# A minibinder against a YqaJ viral recombinase family protein

The binder covers a helical stretch and neighbouring strands on its target, a YqaJ viral recombinase family protein from uncultured Dubosiella sp. This surface mixes aliphatic side chains with a tyrosine, a histidine and several charged residues.

Target sequence: MDKLNYLYENTPEYEVIRLNDRSEWLDRRQKRIGGSDASALIGMNHWKTKAELWDDKVAGIRKDISSPAIEYGTKAEEHIRALFALKHPDLDVQYEPDVILDSKLYDWMAYSPDGLLVDGGLRGIWECKTHLVHGKIDYAEWFDRIPNAYYIQILHGLLVTGFDFVILTAELRWPDGQARINEYRIERRAVTGDLEWLEETERSEIERWYKTKQRPPIEIKL

Starting binder: MTAEEQKQAMLDIVQEALFDVLDAIAKLSDSEDPKKALARAIRRFQEAIEAGKKLFKELKEREQ

The predicted pose of the binder on its target:
């Protein structure tokens, strides 16, 4: 039995950066485009504009942002992971806190997984999302699909890791207190075209930012 | 009850215990003693997880 399938170790695709605490983690993540940043970089994020991301990454101006939703998701994640692991006894579900995976292939990319998976000979990413549903249109983004911003995050993670699949676990809550947990599995081999597109799109935007040092226009979010 | 039905019944129980934890987390700012409620929910969820692990191990051994 070979115990060398621990995924939080350096590989040809990524380097494991272990931080001592959240403060160091926040400082380190500022250096690169993380998974949750990817959708903002390409203009597909409802919560962070390109301009806000540029301020963070290029100008070095970090703004600590917290909200009840962020605090809830941070506290919920470990418990949702525990249920996920119970539901999938044939998966090796791995997790280390305060870790960043820096891409060795793409020097602007990093990724902070919510978990890493071994499934026989396959390597995977586990992503956890918590979401308060605000109506039928909002929920439709989760019916047989996932919201574009999270799809971009998953693609970014696959580019950093080179892994074979992603499982996204979404805890969907309604204001009346009802809740549902959905699971979505995405195979790398089924999205290779989108991976190539995202790599080029991110590269193009990042090169523009660092060549021009011009702050992107302000986006109006309605 | 089949093994698959027993597994699903246990998962339903564990998921409901998880939802109690998540509800308690969502309410941390609402009451005078939210930390005790959260701690109780977490303890019950963890106990349910361990019961599920034990059941699933026993069911797998019977199928051999």
């Amino acid at each position: 039995m070979d115990k060398l399938n621990y995924l939080y170790e350096n590989t040809p695709e990524y380097e494991v950066i272990r931080l001592n605490d959240r403060s160091e983690w926040l400082d380190r993540r500022q250096k690169r485009i993380g998974g949750s940043d990817a959708s903002a970089l390409i203009g597909m994020n409802h919560w962070k504009t390109k301009a806000e991301l540029w301020d963070d990454k290029v100008a070095g101006i970090r703004k600590d942002i917290s909200s009840p939703a962020i605090e809830y998701g941070t506290k919920a994640e470990e418990h949702i992971r525990a249920l996920f692991a119970l539901k999938h006894p044939d998966l090796d579900v791995q997790y280390e806190p305060d870790v960043i995976l820096d891409s060795k292939l793409y020097d602007w990319m990093a990724y902070s997984p919510d978990g890493l998976l071994v499934d026989g000979g396959l390597r995977g990413i586990w992503e956890c999302k918590t979401h308060l549903v605000h109506g039928k249109i909002d929920y439709a983004e989760w019916f047989d699909r996932i919201p574009n911003a999270y799809y971009i995050q998953i693609l970014h993670g696959l580019l950093v890791t080179g892994f074979d699949f992603v499982i996204l676990t979404a805890e969907l809550r309604w204001p009346d207190g009802q809740a549902r947990i959905n699971e979505y599995r995405i195979e790398r081999r089924a999205v290779t075209g989108d991976l190539e597109w995202l790599e080029e799109t991110e590269r193009s935007e990042i090169e523009r930012w660092y060549k021009t040092k011009q702050r992107p226009p302000i986006e109006i979010k309605l | 009850m089949t093994a698959e039905e027993q597994k699903q019944a246990m998962l339903d129980i564990v998921q409901e215990a998880l939802f109690d934890v998540l509800d308690a987390i969502a309410k941390l700012s609402d009451s005078e003693d939210p930390k005790k409620a959260l701690a109780r929910a977490i303890r019950r969820f963890q106990e349910a997880i361990e019961a599920g692990k034990k059941l699933f191990k026993e069911l797998k051994e019977r199928e051999q």

The target's helical stretch runs from Tyr72 to Lys87, and its strands contribute Glu171, Arg173 and Ala179 to Ile181. The binder has two helices and 64 residues, so every higher residue number below belongs to the target. All structures and outcomes here are computed predictions, untested by experiment.

## The binder's outer surface and the target's Leu86

Round 1 puts glutamine in place of Glu16 in the first helix and asparagine in place of Ser29 in the loop. Neither original residue keeps contact with the target. The result is a better predicted binder, and both swaps carry forward. The new residues also stay off the target, so contacts do not explain the gain.

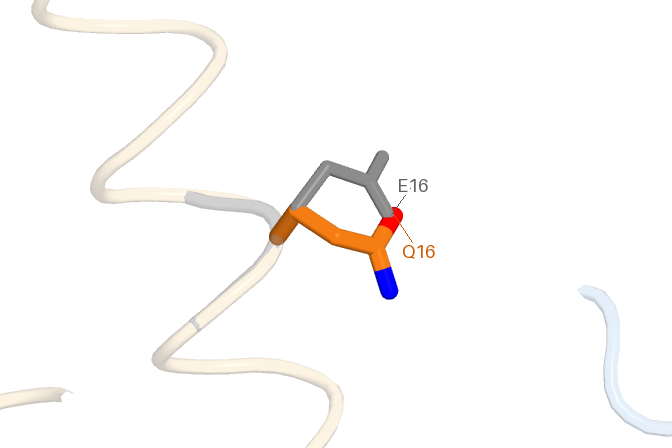
Glutamine in place of Glu16, with no target residue near enough to draw; close-ups show old side chains gray, new ones orange and target residues blue. These views use one predicted model apiece and draw its polar contacts as dashes; only those that persist from model to model count as bonds in the text.

Round 2 tries lysine in place of Leu11, which lies against the target's Leu86 and Lys87, and arginine in place of Phe56, which also meets Leu86. Predicted affinity is far lower than for the best design so far. Lys11 keeps only Lys87, and Arg56 moves to Pro89. Stripping hydrophobic cover from Leu86 is the likely cost.

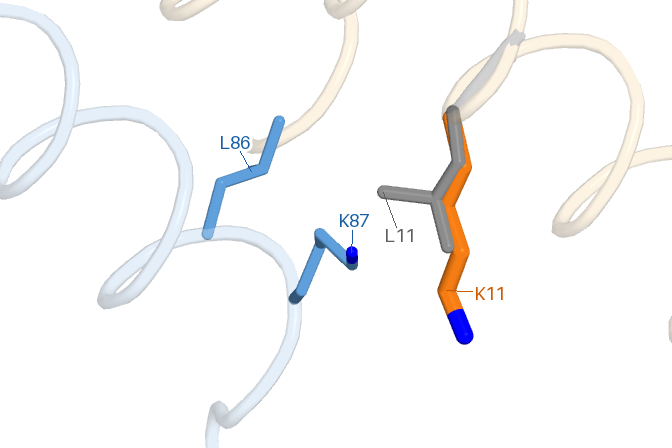
Lysine in place of Leu11, beside the target's Leu86 and Lys87.

Round 3 places phenylalanine at Val14, tyrosine at Ile49 and methionine at Phe56. All three originals touch the target's Leu86, with Val14 also reaching Leu83 and Ile49 reaching Ala82. The variant scores far below the best design so far. It cannot be placed reliably on the target; perhaps the two new rings crowd the interface.

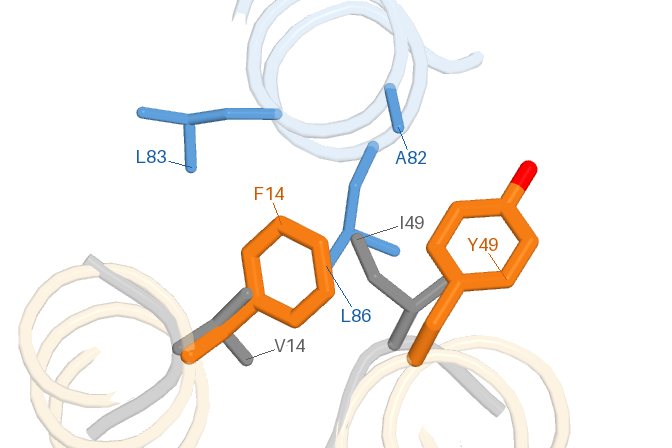
Phenylalanine in place of Val14 and tyrosine in place of Ile49, with the target's Ala82, Leu83 and Leu86.

## Between the target's helix and strands

Round 4 puts methionine in place of Leu22, which nestles among the target's Tyr72, Ala76, Ile80 and Glu171. Glutamate replaces Lys53 and isoleucine replaces Lys60, lysines that only graze Leu86 and Asp90, respectively. The combination is predicted to be damaging. Met22 loses Glu171, Glu53 still grazes Leu86, and Ile60 makes no lasting contact. Although the binder's Ile25 gains Ala76, flexible methionine may fill this site less well than branched leucine.

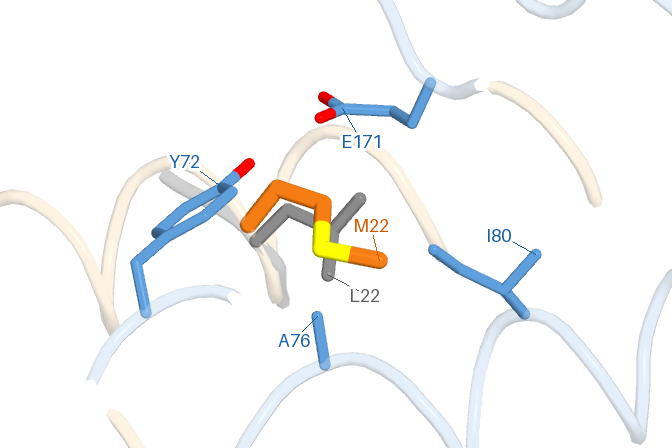
Methionine in place of Leu22, among the target's Tyr72, Ala76, Ile80 and Glu171.

Round 5 brings isoleucine in place of Val14, leucine in place of Phe19 and glutamate in place of Arg40. Val14 meets Leu83 and Leu86, Phe19 lies across the target's strand from Ala179 to Ile181, and Arg40 is off the interface. This is a poorer predicted binder. Ile14 keeps its partners and Glu40 finds none, but Leu19 misses Arg180, Leu11 loses Leu86 and Ile49 loses Ala82. Reduced strand coverage or extra bulk at position 14 could be responsible.

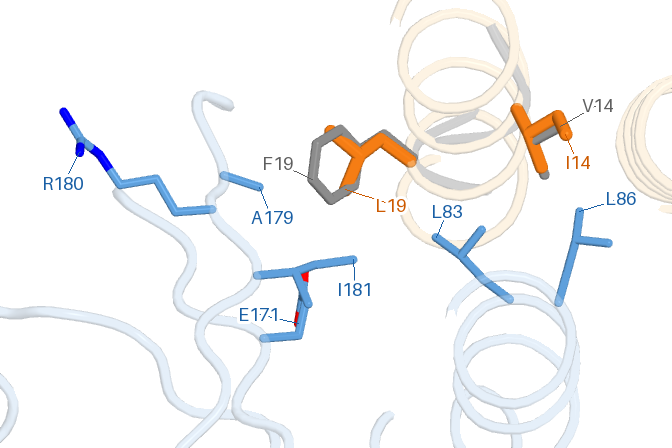
Leucine in place of Phe19 and isoleucine in place of Val14, with the target's Leu83, Leu86, Glu171 and Ala179 to Ile181.

In round 6, arginine replaces Gln15, methionine replaces Leu28 and proline replaces Phe56. The originals rest on the target's Leu83, Lys75 and Leu86, respectively. Predicted affinity is lower. Arg15 retains Leu83, but Met28 only brushes Lys75 and Pro56 leaves Leu86. The lost packing may matter, as may proline's tendency to break helices.

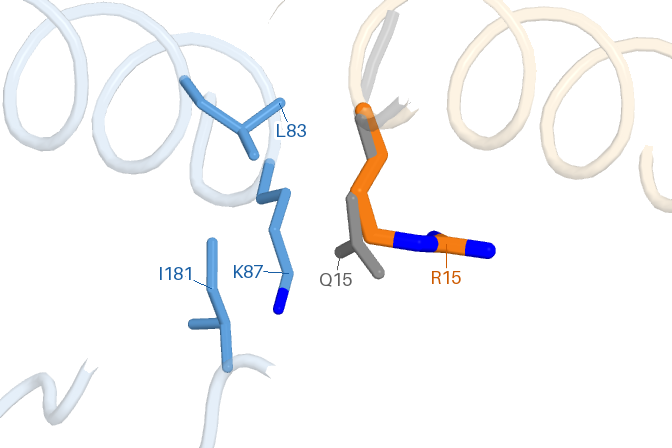
Arginine in place of Gln15, near the target's Leu83, Lys87 and Ile181.

## Around the target's His79 and Tyr72

Round 7 tries tryptophan in place of Leu18, leucine in place of Ile25 and asparagine in place of Phe45. Leu18 sits on the target's His79, Ile80 and Leu83, Ile25 on Tyr72 and Lys75, and Phe45 on His79 and Ala82. The swaps are predicted to be severely damaging. No dependable binding arrangement emerges, plausibly because tryptophan overfills the centre while asparagine removes a hydrophobic support.

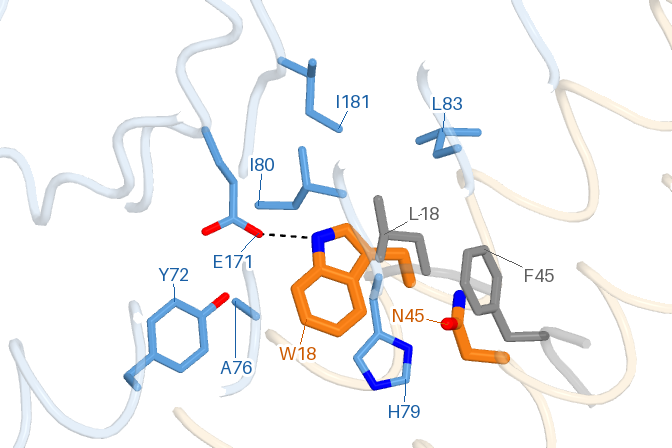
Tryptophan in place of Leu18 and asparagine in place of Phe45, with target residues including His79, Ile80 and Leu83.

Round 8 puts glutamine in place of Leu11, the partner of Leu86 and Lys87, and valine in place of Leu22, which spans Tyr72, Ala76, Ile80 and Glu171. It scores below the best design so far. Gln11 keeps only Lys87 and Val22 only Tyr72. New contacts elsewhere (Ile25 with Ala76, Phe45 with Leu83, and a Gln15 hydrogen bond to Lys87) apparently cannot make up for the two leucines.

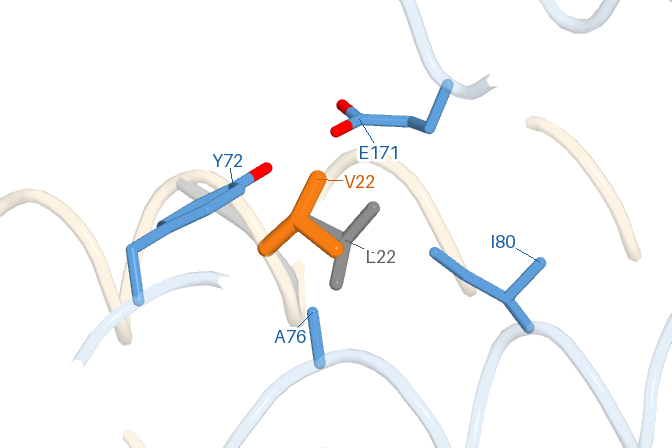
Valine in place of Leu22, with the target's Tyr72, Ala76, Ile80 and Glu171.

Round 9 changes the second helix, with arginine in place of Ile42, which leans on the target's His79, and glycine in place of Lys53, which skims Leu86. The outcome is a poorer predicted binder. Arg42 keeps His79 and adds a hydrogen bond to it, while Gly53 still skims Leu86. The charge may be unwelcome, or glycine may loosen the helix.

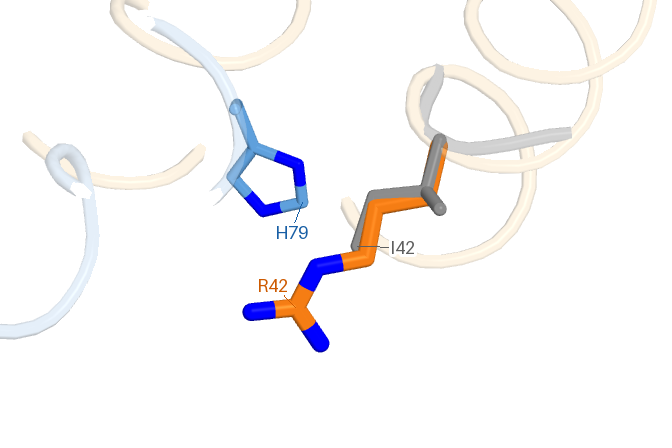
Arginine in place of Ile42, beside the target's His79.

Round 10 has glutamine in place of Ile25, which touches Tyr72 and Lys75, and leucine in place of Ile49, which touches Ala82 and Leu86. Predicted affinity is much lower. Leu49 keeps both partners. Gln25 stays on Lys75 but trades packing against Tyr72 for a hydrogen bond to its backbone, and the binder's Leu28 loses Lys75. This suggests that the Tyr72 end prefers nonpolar cover.

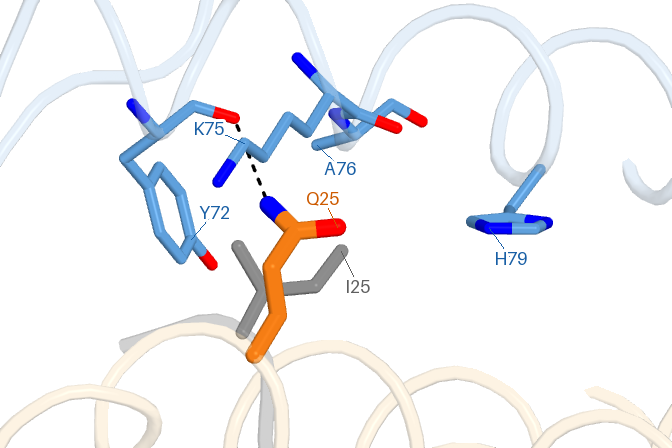
Glutamine in place of Ile25, with the target's Tyr72, Lys75, Ala76 and His79.

## Along the target's helix from Leu83 to Tyr72

Round 11 puts alanine in place of Val14, which contacts Leu83 and Leu86. Away from the target, glutamine replaces Lys35 and asparagine replaces Arg44. The variant scores far above the best design so far, and all three swaps carry forward. Ala14 hardly reaches either leucine, while the binder's Phe45 now meets Leu83. A small, helix-favouring residue may let its neighbours settle closer, though no swap is tested alone.

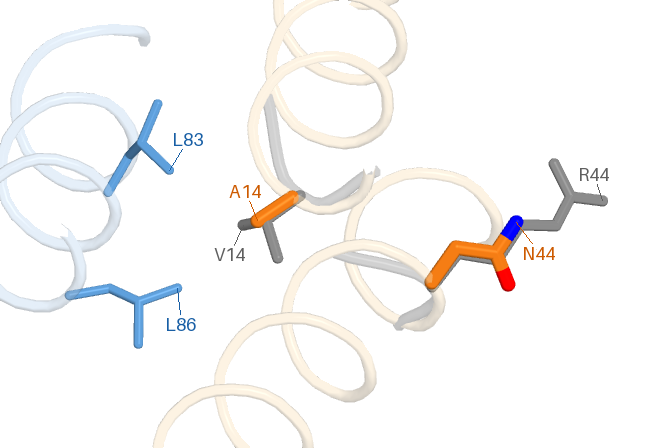
Alanine in place of Val14 and asparagine in place of Arg44, with the target's Leu83 and Leu86.

Round 12 introduces glutamate in place of both Gln15 and Ile42, and restores lysine at the noncontacting position 35. Gln15 now touches Leu83 and hydrogen bonds to Lys87, and Ile42 rests on His79. This is a far poorer predicted binder. Glu15 keeps Leu83 but loses the hydrogen bond, Glu42 touches and hydrogen bonds to His79, and Lys35 stays clear. Partly burying two carboxylates probably costs more than it returns.

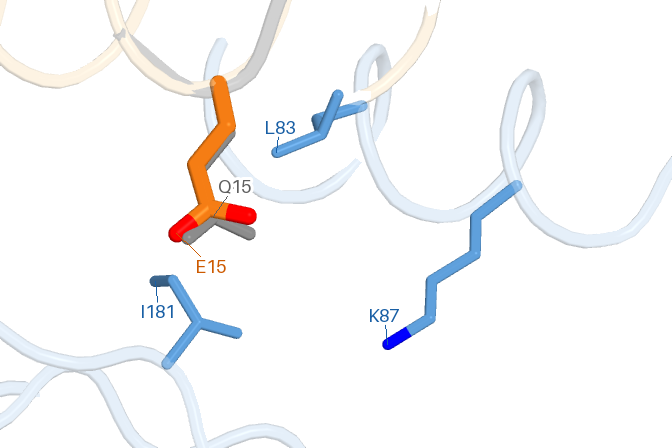
Glutamate in place of Gln15, near the target's Leu83, Lys87 and Ile181.

Round 13 tries asparagine in place of Leu22 and arginine in place of Ile25. Both originals cover the target's Tyr72, and between them reach Lys75, Ala76, Ile80 and Glu171. The pair is predicted to be highly damaging. The binder's position becomes uncertain, consistent with this patch needing hydrophobic partners.

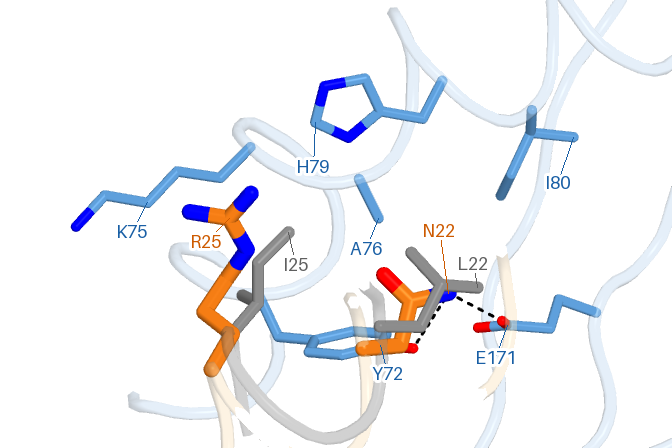
Asparagine in place of Leu22 and arginine in place of Ile25, with target residues including Tyr72, Lys75, Ala76 and Ile80.

In round 14, isoleucine replaces Leu18, over His79, Ile80 and Leu83, and glutamine replaces Ala26, next to Tyr72. Predicted affinity is far lower. Both keep their partners, and Gln26 adds a hydrogen bond to Arg173, but Gln15 loses Leu83 and Leu22 loses Ile80. Isoleucine branches closer to the backbone than leucine and may disturb neighbouring packing.

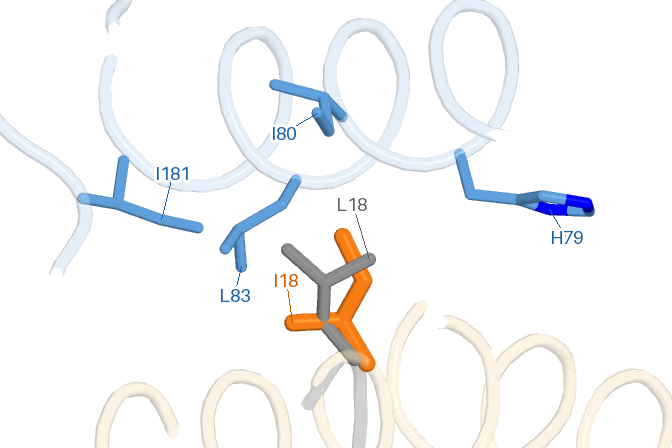
Isoleucine in place of Leu18, with the target's His79, Ile80, Leu83 and Ile181.

## The binder's second helix and the target's Leu83

Round 15 puts glutamine in place of Lys36, glutamate in place of Arg40 and alanine in place of Arg43, none of which has a lasting target contact. Predicted affinity is higher, and this becomes the best design so far. The replacements also stay off the target, so contacts offer no explanation. Removing clustered positive charge might steady the second helix.

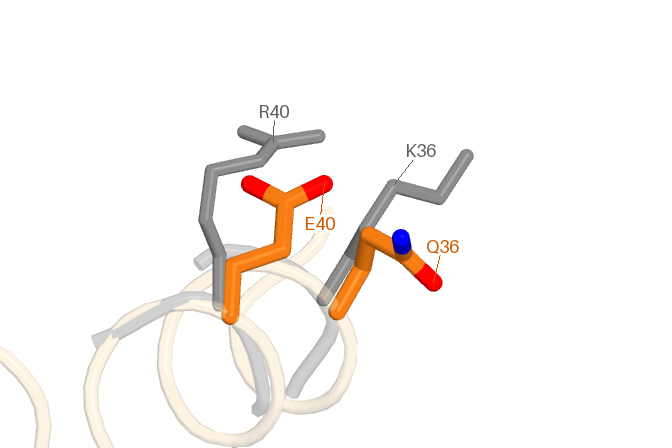
Glutamine in place of Lys36 and glutamate in place of Arg40, with no target residue near enough to draw.

Round 16 places tyrosine at both Leu11 and Phe19, and isoleucine at Leu18. Leu11 covers the target's Leu86 and Lys87, Phe19 covers Ala179 to Ile181, and Leu18 covers His79, Ile80 and Leu83. The design scores below the best so far. Tyr11 adds Leu83, Ile25 gains Ala76 and Ile18 keeps its partners, but Tyr19 loses Arg180. Leu22 loses Ile80 as in round 14, again suggesting that isoleucine at 18 unsettles its neighbours.

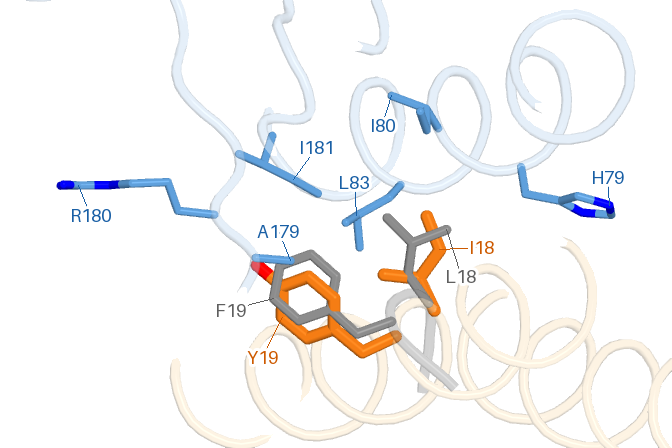
Isoleucine in place of Leu18 and tyrosine in place of Phe19, with the target's His79, Ile80, Leu83 and Ala179 to Ile181.

Round 17 restores three starting residues: valine in place of Ala14, which only brushes Leu83 and Leu86, and, off the interface, serine in place of Asn29 and arginine in place of Ala43. The result is a poorer predicted binder. Ser29 and Arg43 stay clear of the target. Val14 regains both leucines while Phe45 loses Leu83, mirroring round 11 and supporting, without proving, a benefit from a small residue at 14.

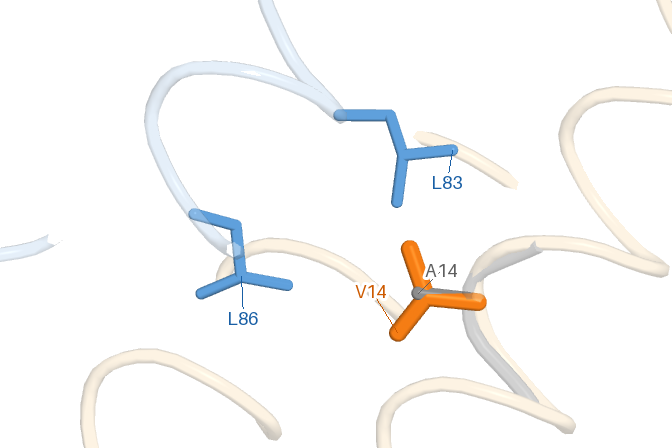
Valine in place of Ala14, beside the target's Leu83 and Leu86.

## The whole interface

The best design overall comes from round 15 and is a far better predicted binder than the start, with a confidently modelled interface. Its swaps give Ala14, Gln16, Asn29, Gln35, Gln36, Glu40, Ala43 and Asn44.

Final binder: MTAEEQKQAMLDIAQQALFDVLDAIAKLNDSEDPQQALAEAIANFQEAIEAGKKLFKELKEREQ

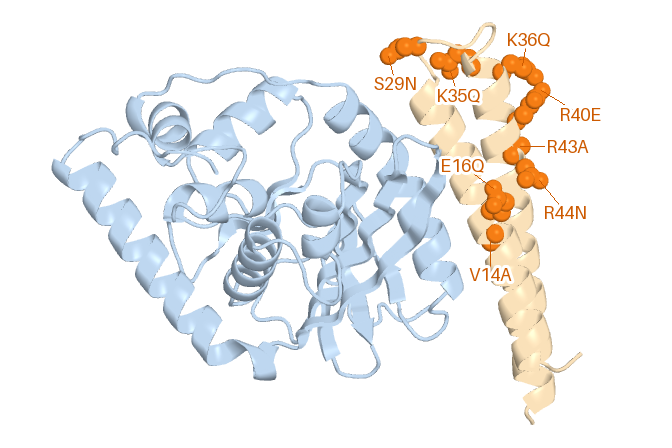
The final complex, with the target pale blue, the binder pale orange and side chains that differ from the start as orange spheres.

The predictions favour a closely fitted hydrophobic face, although swaps always come in groups and individual roles remain inferences. On the binder's first helix, Leu11 covers the target's Leu86 and Lys87, Leu18 and Val21 meet His79, and Phe19 spans the strand. Leu22, Ile25 and Ala26 surround Tyr72, and the loop's Leu28 rests on Lys75. From the second helix, Ile42 and Phe45 cover His79, while Ile49 and Phe56 cover Leu86.

The favoured design also has a small residue at 14, neutral glutamine at 15 to hydrogen bond with Lys87, and less positive charge on the second helix away from the target. The predictions argue against polar or charged replacements on the hydrophobic face, even those that add hydrogen bonds, against large rings at 14, 18 and 49, and against reshaping the leucines at 18 and 22.